Substitutions in an antibody Fv against a DUF4873 protein

The target is a DUF4873 domain-containing protein from Pseudonocardiaceae: MSYRRKPDPHDYVFTPFESDVDETHRGPAVLTVDGKEIGVEVHLMGHLQPIDGSYRWYGRVTAHPEVAALYRNGHTDVRVRIPGGRDRTGKLTELDPWGNVRITGSGRPPFPYP

The starting Fv has a heavy chain (HC) and a light chain (LC), each numbered sequentially: VH: EVQLVESGGGLIQPGGSLRLSCVVSGFTISSYAISWIRQAPGKGLEWVSVIFKNGTTDYADSVKGRFTISRDSSQNTLYLQMNSLRAEDTAVYYCARFNPDSTAWGQGTLVTVSS VL: DIQMTQSPSPLSASVGDRVTITCQASQDIFFELNWYQQKPGKAPKLLIHDASFLQAGVPSRFSGSGSGTDFTFTISSLQPEDIATYYCQQLYTARITFGGGTKVEIK

Co-folded model of the target and the binder:
């Protein structure tokens, strides 16, 4: 369990983890870009922002030549869906050094969360 | 099976030159970014250089201008040309392929720069 | 360049102890952090990728957590074969950098 070692409350520095609603998804997903569906592998993570309760999520699309080409050509607004999840709006934000494309979103994530 | 095998290390005097090779198998060298990492005896790991899929390169400040990374896709081989060697370049040199969920390292080749 | 500050170094512990190693990045690297184990004379071995995901075949006593700038690596119950040096590594930027390493020794 990733939070098994918790800080002592007396030594606690404020962190975004106080809400403890962070979720992750690693596996298959479908990106929709300009109506075209592309099967990809993703690693996504998210958390509630403690100040306003807004959810933010981010991660990467594993190296995919078509997605990288779409990003380079300015097609950055996408929809993301995972098995058992919801179709959500996301944004492709940059190519990483390894050929993956970074992705972010706000509000409800494409993966299940409480 | 992915393998990386370094060679070309040895003893050299300061100011000398040496070329390291890294022969890869189980993948095409031009399909991945490939890096050189070094480790001085008893010390930590230090990134040295990278060559990207598109052929562009980058170097640690400590070696820039003296070392050149290159590859030969027909031989599936990565190179590190090391010029103007200094004692502080003494290290085991590894070639490595980094991806987010996997890495592959060679076993390393020792370069000793000593009078 | 992103600096990776790793602590403690070194670390002495007894067999069965819970061992905790921390790594701090000089900027947000999200979850793009690896943990390696290195034994003398060997290349580093990847244990954990993306901050918290165990590689296949890695014992479950190893774990990782964190995101952003603060990351933790834990061995829940130290075994004799876990004596090694451990490194964190960021892969967020092309100029990859490593923590300084934590040598774990038996008391």
């Amino acid at each position: 369990m990733s939070y098994r070692r918790k800080p002592d409350p007396h030594d606690y520095v404020f962190t975004p983890f106080e809400s403890d609603v962070d979720e992750t998804h690693r596996g298959p997903a479908v990106l929709t870009v300009d109506g075209k569906e592309i099967g990809v592998e993703v690693h996504l993570m998210g958390h509630l922002q403690p100040i306003d309760g807004s959810y933010r999520w981010y991660g990467r699309v594993t190296a995919h030549p078509e997605v990288a080409a779409l990003y380079r050509n300015g097609h950055t607004d996408v929809r993301v869906r995972i098995p058992g999840g919801r179709d959500r709006t996301g944004k492709l934000t940059e190519l990483d050094p390894w050929g993956n494309v970074r992705i972010t979103g706000s509000g409800r994530p494409p993966f299940p969360y409480p | 099976e992915v393998q990386l095998v370094e060679s070309g290390g040895g003893l050299i005097q300061p100011g000398g030159s040496l070329r390291l090779s890294c022969v890869v198998s189980g993948f095409t060298i031009s399909s991945y970014a490939i890096s050189w990492i070094r480790q001085a005896p008893g010390k930590g790991l230090e990134w040295v250089s990278v060559i990207f899929k598109n052929g562009t390169t980058d170097y640690a400040d400590s070696v820039k201008g003296r070392f050149t990374i290159s590859r030969d896709s027909s031989q599936n081989t990565l190179y590190l040309q090391m010029n103007s060697l200094r004692a502080e370049d003494t290290a085991v040199y590894y070639c490595a392929r980094f991806n987010p969920d996997s890495t592959a390292w060679g076993q390393g080749t020792l370069v000793t720069v000593s009078s | 360049d992103i600096q990776m500050t790793q602590s403690p170094s070194p670390l002495s512990a007894s067999v069965g102890d819970r061992v905790t190693i921390t790594c701090q990045a000089s900027q947000d690297i999200f979850f793009e952090l690896n943990w390696y184990q290195q034994k003398p004379g060997k290349a580093p071995k990847l244990l954990i990728h993306d901050a918290s995901f165990l590689q296949a075949g890695v014992p479950s006593r190893f774990s990782g957590s964190g995101s952003g700038t603060d990351f933790t690596f834990t061995i829940s119950s130290l075994q004799p074969e876990d004596i090694a040096t451990y490194y964190c590594q960021q892969l967020y930027t092309a100029r990859i950098t490593f923590g300084g390493g934590t040598k774990v020794e038996i008391k």

All structures and binding outcomes here are computed, not measured.

Problem: What follows from E to Y at LC position 32, in CDR-L1?

Solution: Predicted binding is improved, and this variant becomes the parent sequence. LC E32 forms a salt bridge with target R102 but sits near the like charge of target D96. Tyrosine instead packs against target R60 and hydrogen-bonds to the target G59 backbone. These changes apparently outweigh losing the salt bridge, along with HC A33's packing and LC L91's backbone hydrogen bond at target W98.

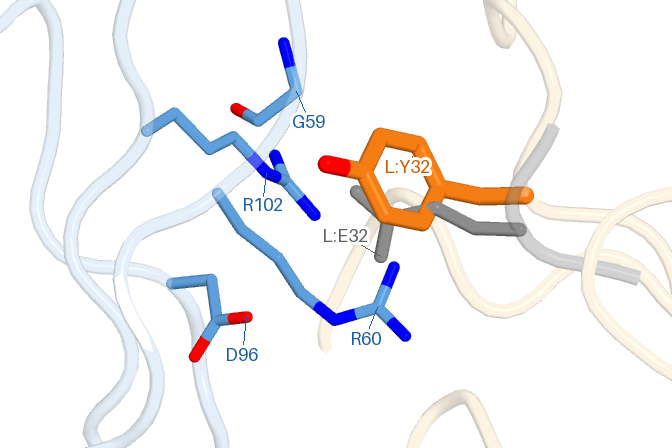
E (gray) to Y (orange) at LC position 32, with target G59, R60, D96 and R102 in blue. Only one of the repeated predictions is pictured each time, with dashes for its possible hydrogen bonds; the discussion ignores those that don't recur across predictions.

Problem: How does a variant fare with D to A at HC position 101, Y to W at LC position 32 and L to V at LC position 91?

Solution: Predicted binding is much weaker, so the parent sequence stays. In the parent, LC Y32 contacts target G59 and R60, LC L91 rests on target W98, and HC D101 only grazes the surface. The variant cannot be placed reliably, leaving the cause unknown.

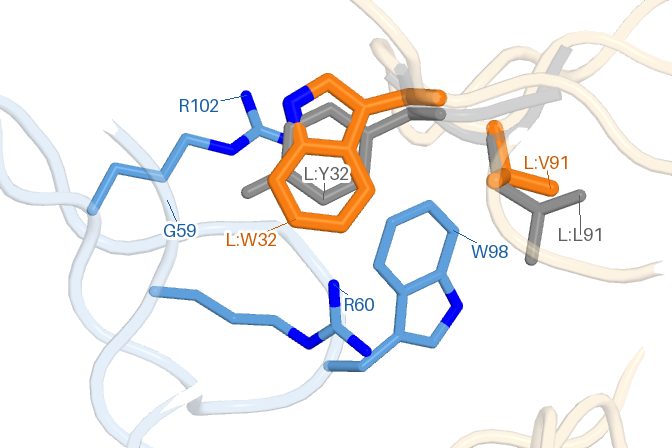
Y to W at LC position 32 and L to V at 91, overlaid on the parent's pose near target R60 and W98.

Problem: What about H to Y at LC position 49, L to F at 91 and A to W at 94?

Solution: The set is predicted to be strongly deleterious and is dropped. Framework residue LC H49 hydrogen-bonds to target R26, while LC L91 and A94 meet target W98 and P97. Larger rings may crowd these sites, but no dependable structure confirms this.

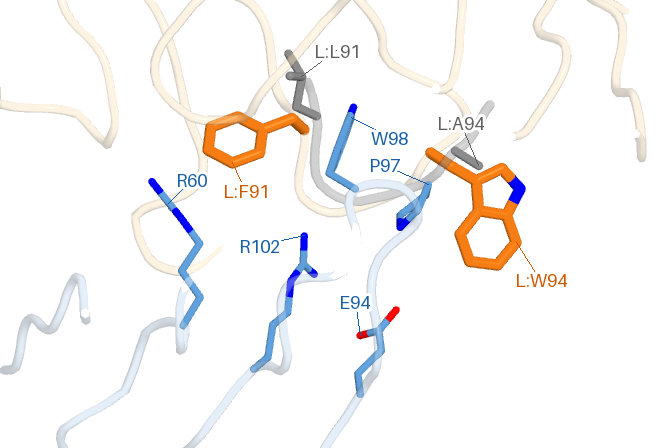
L to F at LC position 91 and A to W at 94, near target P97 and W98.

Problem: What happens with F to L at LC position 30, Y to E at 92 and I to F at 96?

Solution: By the model, this variant is far less likely to bind, and it is discarded. The original side chains pack against target Y58, R102 and W98, respectively. The new arrangement is uncertain, and no single substitution can be blamed.

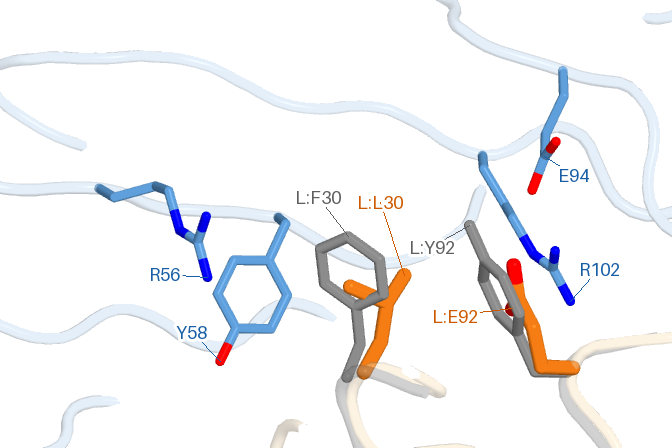
Y to E at LC position 92 and F to L at 30, overlaid on the parent's pose near target Y58 and R102.

Problem: What is the effect of D to S at LC position 28, F to G at 30 and I to L at 96?

Solution: Predicted binding is greatly reduced, and the parent sequence stands. LC D28 has no lasting target contact. Glycine removes the ring that meets target Y58, and leucine reshapes the side chain beside target W98. Either could matter, but the modelled complex is too uncertain to tell.

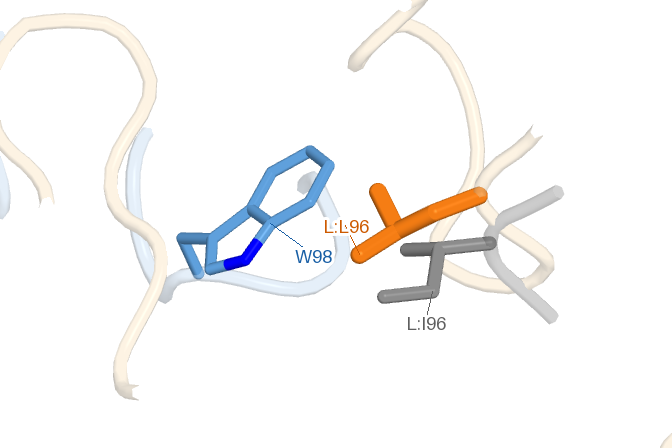
I to L at LC position 96, beside target W98.

Problem: How does P to K at HC position 100 fare alongside H to Y at LC position 49 and Y to K at LC position 92?

Solution: The combination is computed to be highly unfavorable and is not kept. HC P100, in CDR-H3, lies against target R60 and W98, LC H49 bonds to target R26, and LC Y92 meets target R102. Lysines near these arginines might be repelled, although no trustworthy pose emerges.

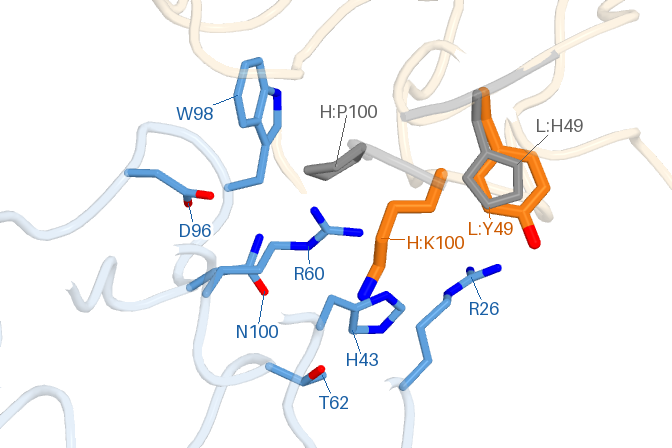
P to K at HC position 100 and H to Y at LC position 49, overlaid on the parent's pose near target R26, R60 and W98.

Problem: What results from F to Y at HC position 98, F to Y at LC position 53 and L to F at LC position 91?

Solution: Predicted binding is much weaker, so the parent sequence remains. HC Y98 packs more fully against target W98, LC Y53 adds a hydrogen bond to target T24, and LC F91 reaches target R60 as well as W98. HC P100 loses target R60, but the contacts are mostly gains and do not explain the result.

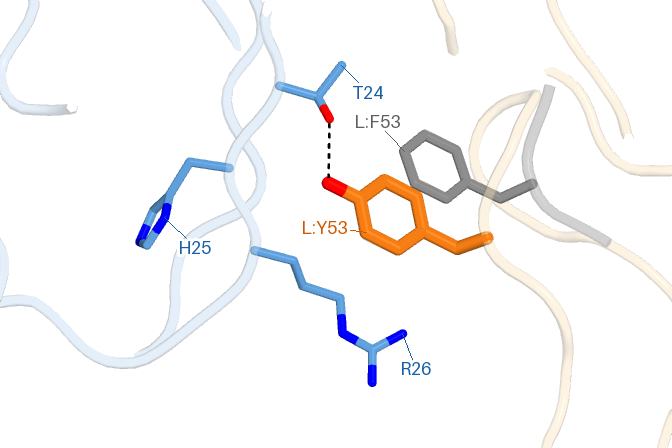
F to Y at LC position 53, with target T24, H25 and R26.

Problem: What does L to E at LC position 91, in CDR-L3, do alone?

Solution: It is predicted to be strongly deleterious and is set aside. Glutamate still touches target W98, but the binder shifts and LC I96 loses that tryptophan. A charge probably suits this nonpolar contact poorly.

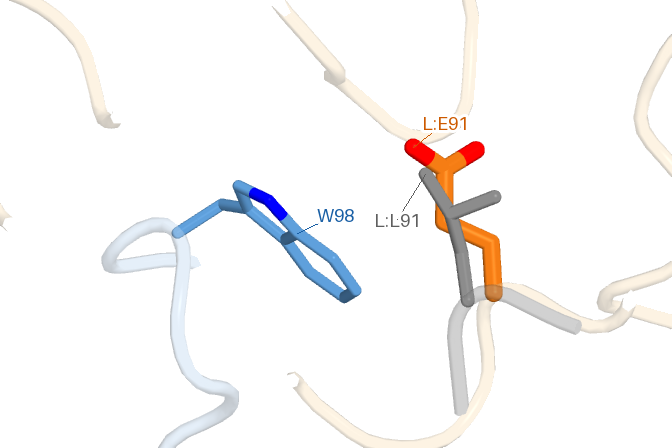
L to E at LC position 91, beside target W98.

Problem: What about I to M at HC position 34, F to L at HC position 52 and F to Y at LC position 53?

Solution: Predicted binding is stronger, and all three substitutions join the parent sequence. HC position 34 makes no persistent target contact either way, and HC L52 meets target P97 as phenylalanine does. LC Y53, in CDR-L2, stays against target R26 and trades packing on target T24 for a hydrogen bond. That bond may help, but it also appears in an unfavorable variant above, so the credit belongs to the set.

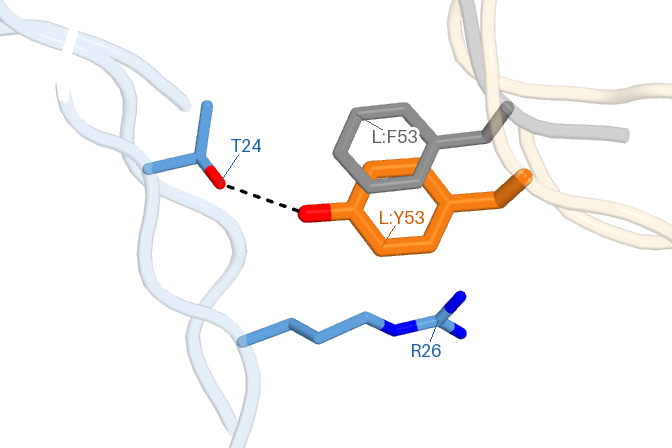
F to Y at LC position 53, with target T24 and R26.

Problem: What happens with D to E at HC position 101, F to Q at LC position 30 and Y to E at LC position 32?

Solution: Predicted binding is reduced, and the variant is dropped. HC E101 gains salt bridges to target R26 and R60, and LC Q30 keeps contact with target Y58. LC E32 pairs with target R102 but gives up packing on target R60 and again approaches target D96, a plausible source of the loss.

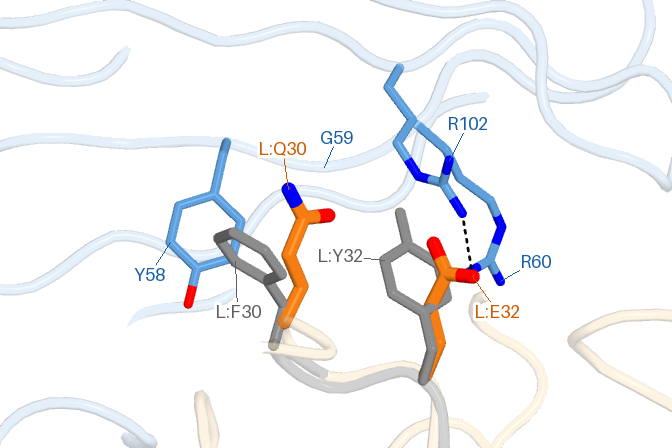
Y to E at LC position 32 and F to Q at 30, with target Y58, R60 and R102.

Problem: How does a variant fare with Y to N at LC position 32, Y to K at 53 and L to P at 91?

Solution: The model finds it far less likely to bind, so the parent sequence stays. The original tyrosines rest against target R60 and R26, and in this parent LC L91 both packs against target W98 and hydrogen-bonds to it through the backbone. All these contacts could suffer, though the variant has no reliable placement to inspect.

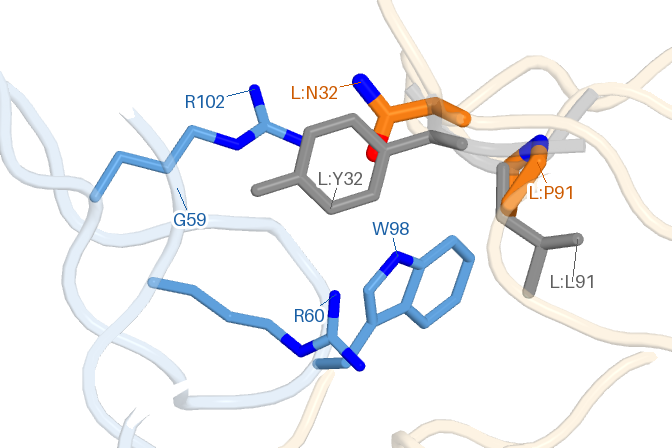
Y to N at LC position 32 and L to P at 91, overlaid on the parent's pose near target R60 and W98.

Problem: What follows from F to R at LC position 30?

Solution: This is computed to be highly unfavorable and is not kept. Packing on target Y58 gives way to a salt bridge with target E94, and the binder moves. HC D101 gains hydrogen bonds to target R26 and H43, but LC F31 loses target M45 and Y58, and HC L52 loses target P97. The polar gains apparently cannot replace that packing.

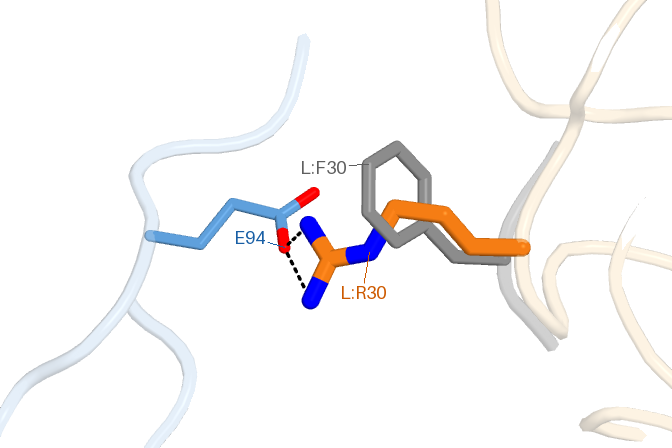
F to R at LC position 30 near target E94, with the parent overlaid on the variant's pose.

Problem: What is the effect of Y to D at LC position 32, L to V at 91 and Y to Q at 92?

Solution: Predicted binding is greatly reduced, and the parent sequence stands. LC D32 swaps packing on target R60 for salt bridges to target R60 and R102. LC V91 keeps the backbone hydrogen bond to target W98 but not the packing, LC Q92 only brushes target R102, and HC P100 loses target R60. Again, charge pairs seem a poor exchange for close packing.

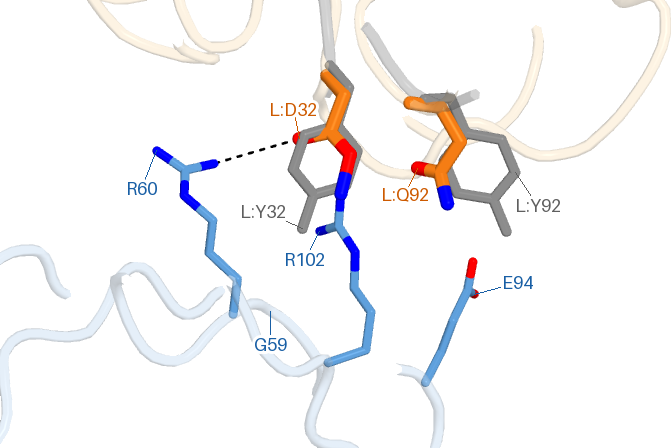
Y to Q at LC position 92 and Y to D at 32, with target R60, E94 and R102.

Problem: What does Y to D at LC position 32 do by itself?

Solution: Predicted binding is weaker, so tyrosine stays. Aspartate pairs with target R102 but does not pack against target R60, and new packing by LC D50 and Y53 on target H43 does not compensate. The drop is smaller than in the preceding variant, suggesting that the substitutions at LC positions 91 and 92 together add a cost.

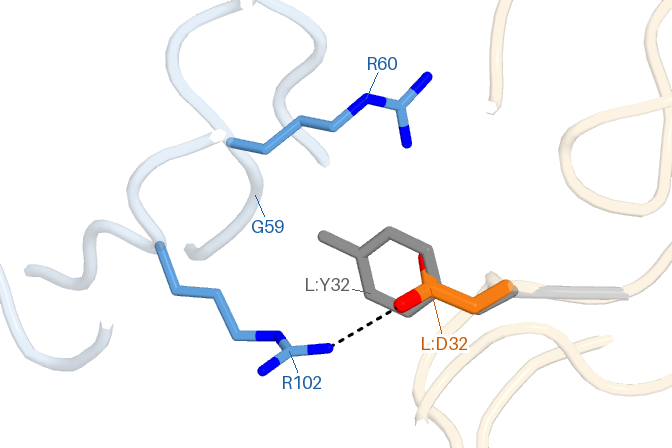
Y to D at LC position 32, with target G59, R60 and R102.

Problem: What results from P to Q at HC position 100, F to Y at LC position 30 and A to V at LC position 94?

Solution: The set is predicted to be strongly deleterious and is discarded. Each position keeps its partners: target R60 and W98 for HC Q100, target Y58 for LC Y30, and target P97 for LC V94. The contacts leave this outcome unexplained.

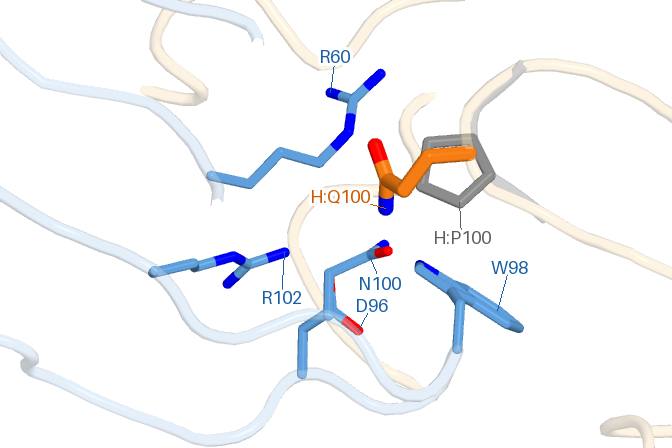
P to Q at HC position 100, with target R60, D96 and W98.

The best design carries I to M at HC position 34, F to L at HC position 52, E to Y at LC position 32 and F to Y at LC position 53. Its interface is modelled with confidence, and its predicted binding is much stronger than the starting design's.

Final sequence: VH: EVQLVESGGGLIQPGGSLRLSCVVSGFTISSYAMSWIRQAPGKGLEWVSVILKNGTTDYADSVKGRFTISRDSSQNTLYLQMNSLRAEDTAVYYCARFNPDSTAWGQGTLVTVSS VL: DIQMTQSPSPLSASVGDRVTITCQASQDIFFYLNWYQQKPGKAPKLLIHDASYLQAGVPSRFSGSGSGTDFTFTISSLQPEDIATYYCQQLYTARITFGGGTKVEIK

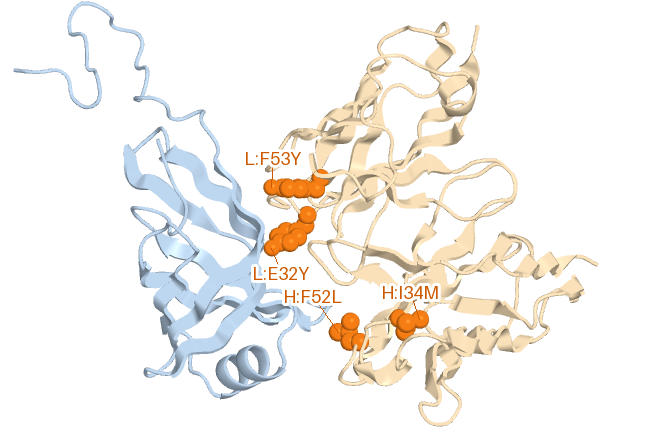
The final complex, with the target pale blue, the binder pale orange and the substituted side chains as orange spheres.

For this target, the predictions favor aromatic rings against its arginines: LC Y32 on target R60, LC H49 and Y53 on target R26, and LC Y92 on target R102. Of these, only LC Y32 is supported by single substitutions. The best design also keeps hydrogen bonds from LC H49, D50 and Y53 to target R26, H43 and T24, respectively, and a salt bridge from LC D50 to target R60.

Elsewhere, the predictions favor nonpolar side chains. HC A33, F98 and P100 join LC L91 and I96 around target W98, HC L52 and LC A94 meet target P97, and LC F30 and F31 cover the patch at target Y58 and M45.

They disfavor trading this packing for charge, as with an acid at LC position 32 or 91 or arginine at LC position 30, even where a salt bridge forms. Most variants that alter several contacting residues at once are also predicted to bind much more weakly.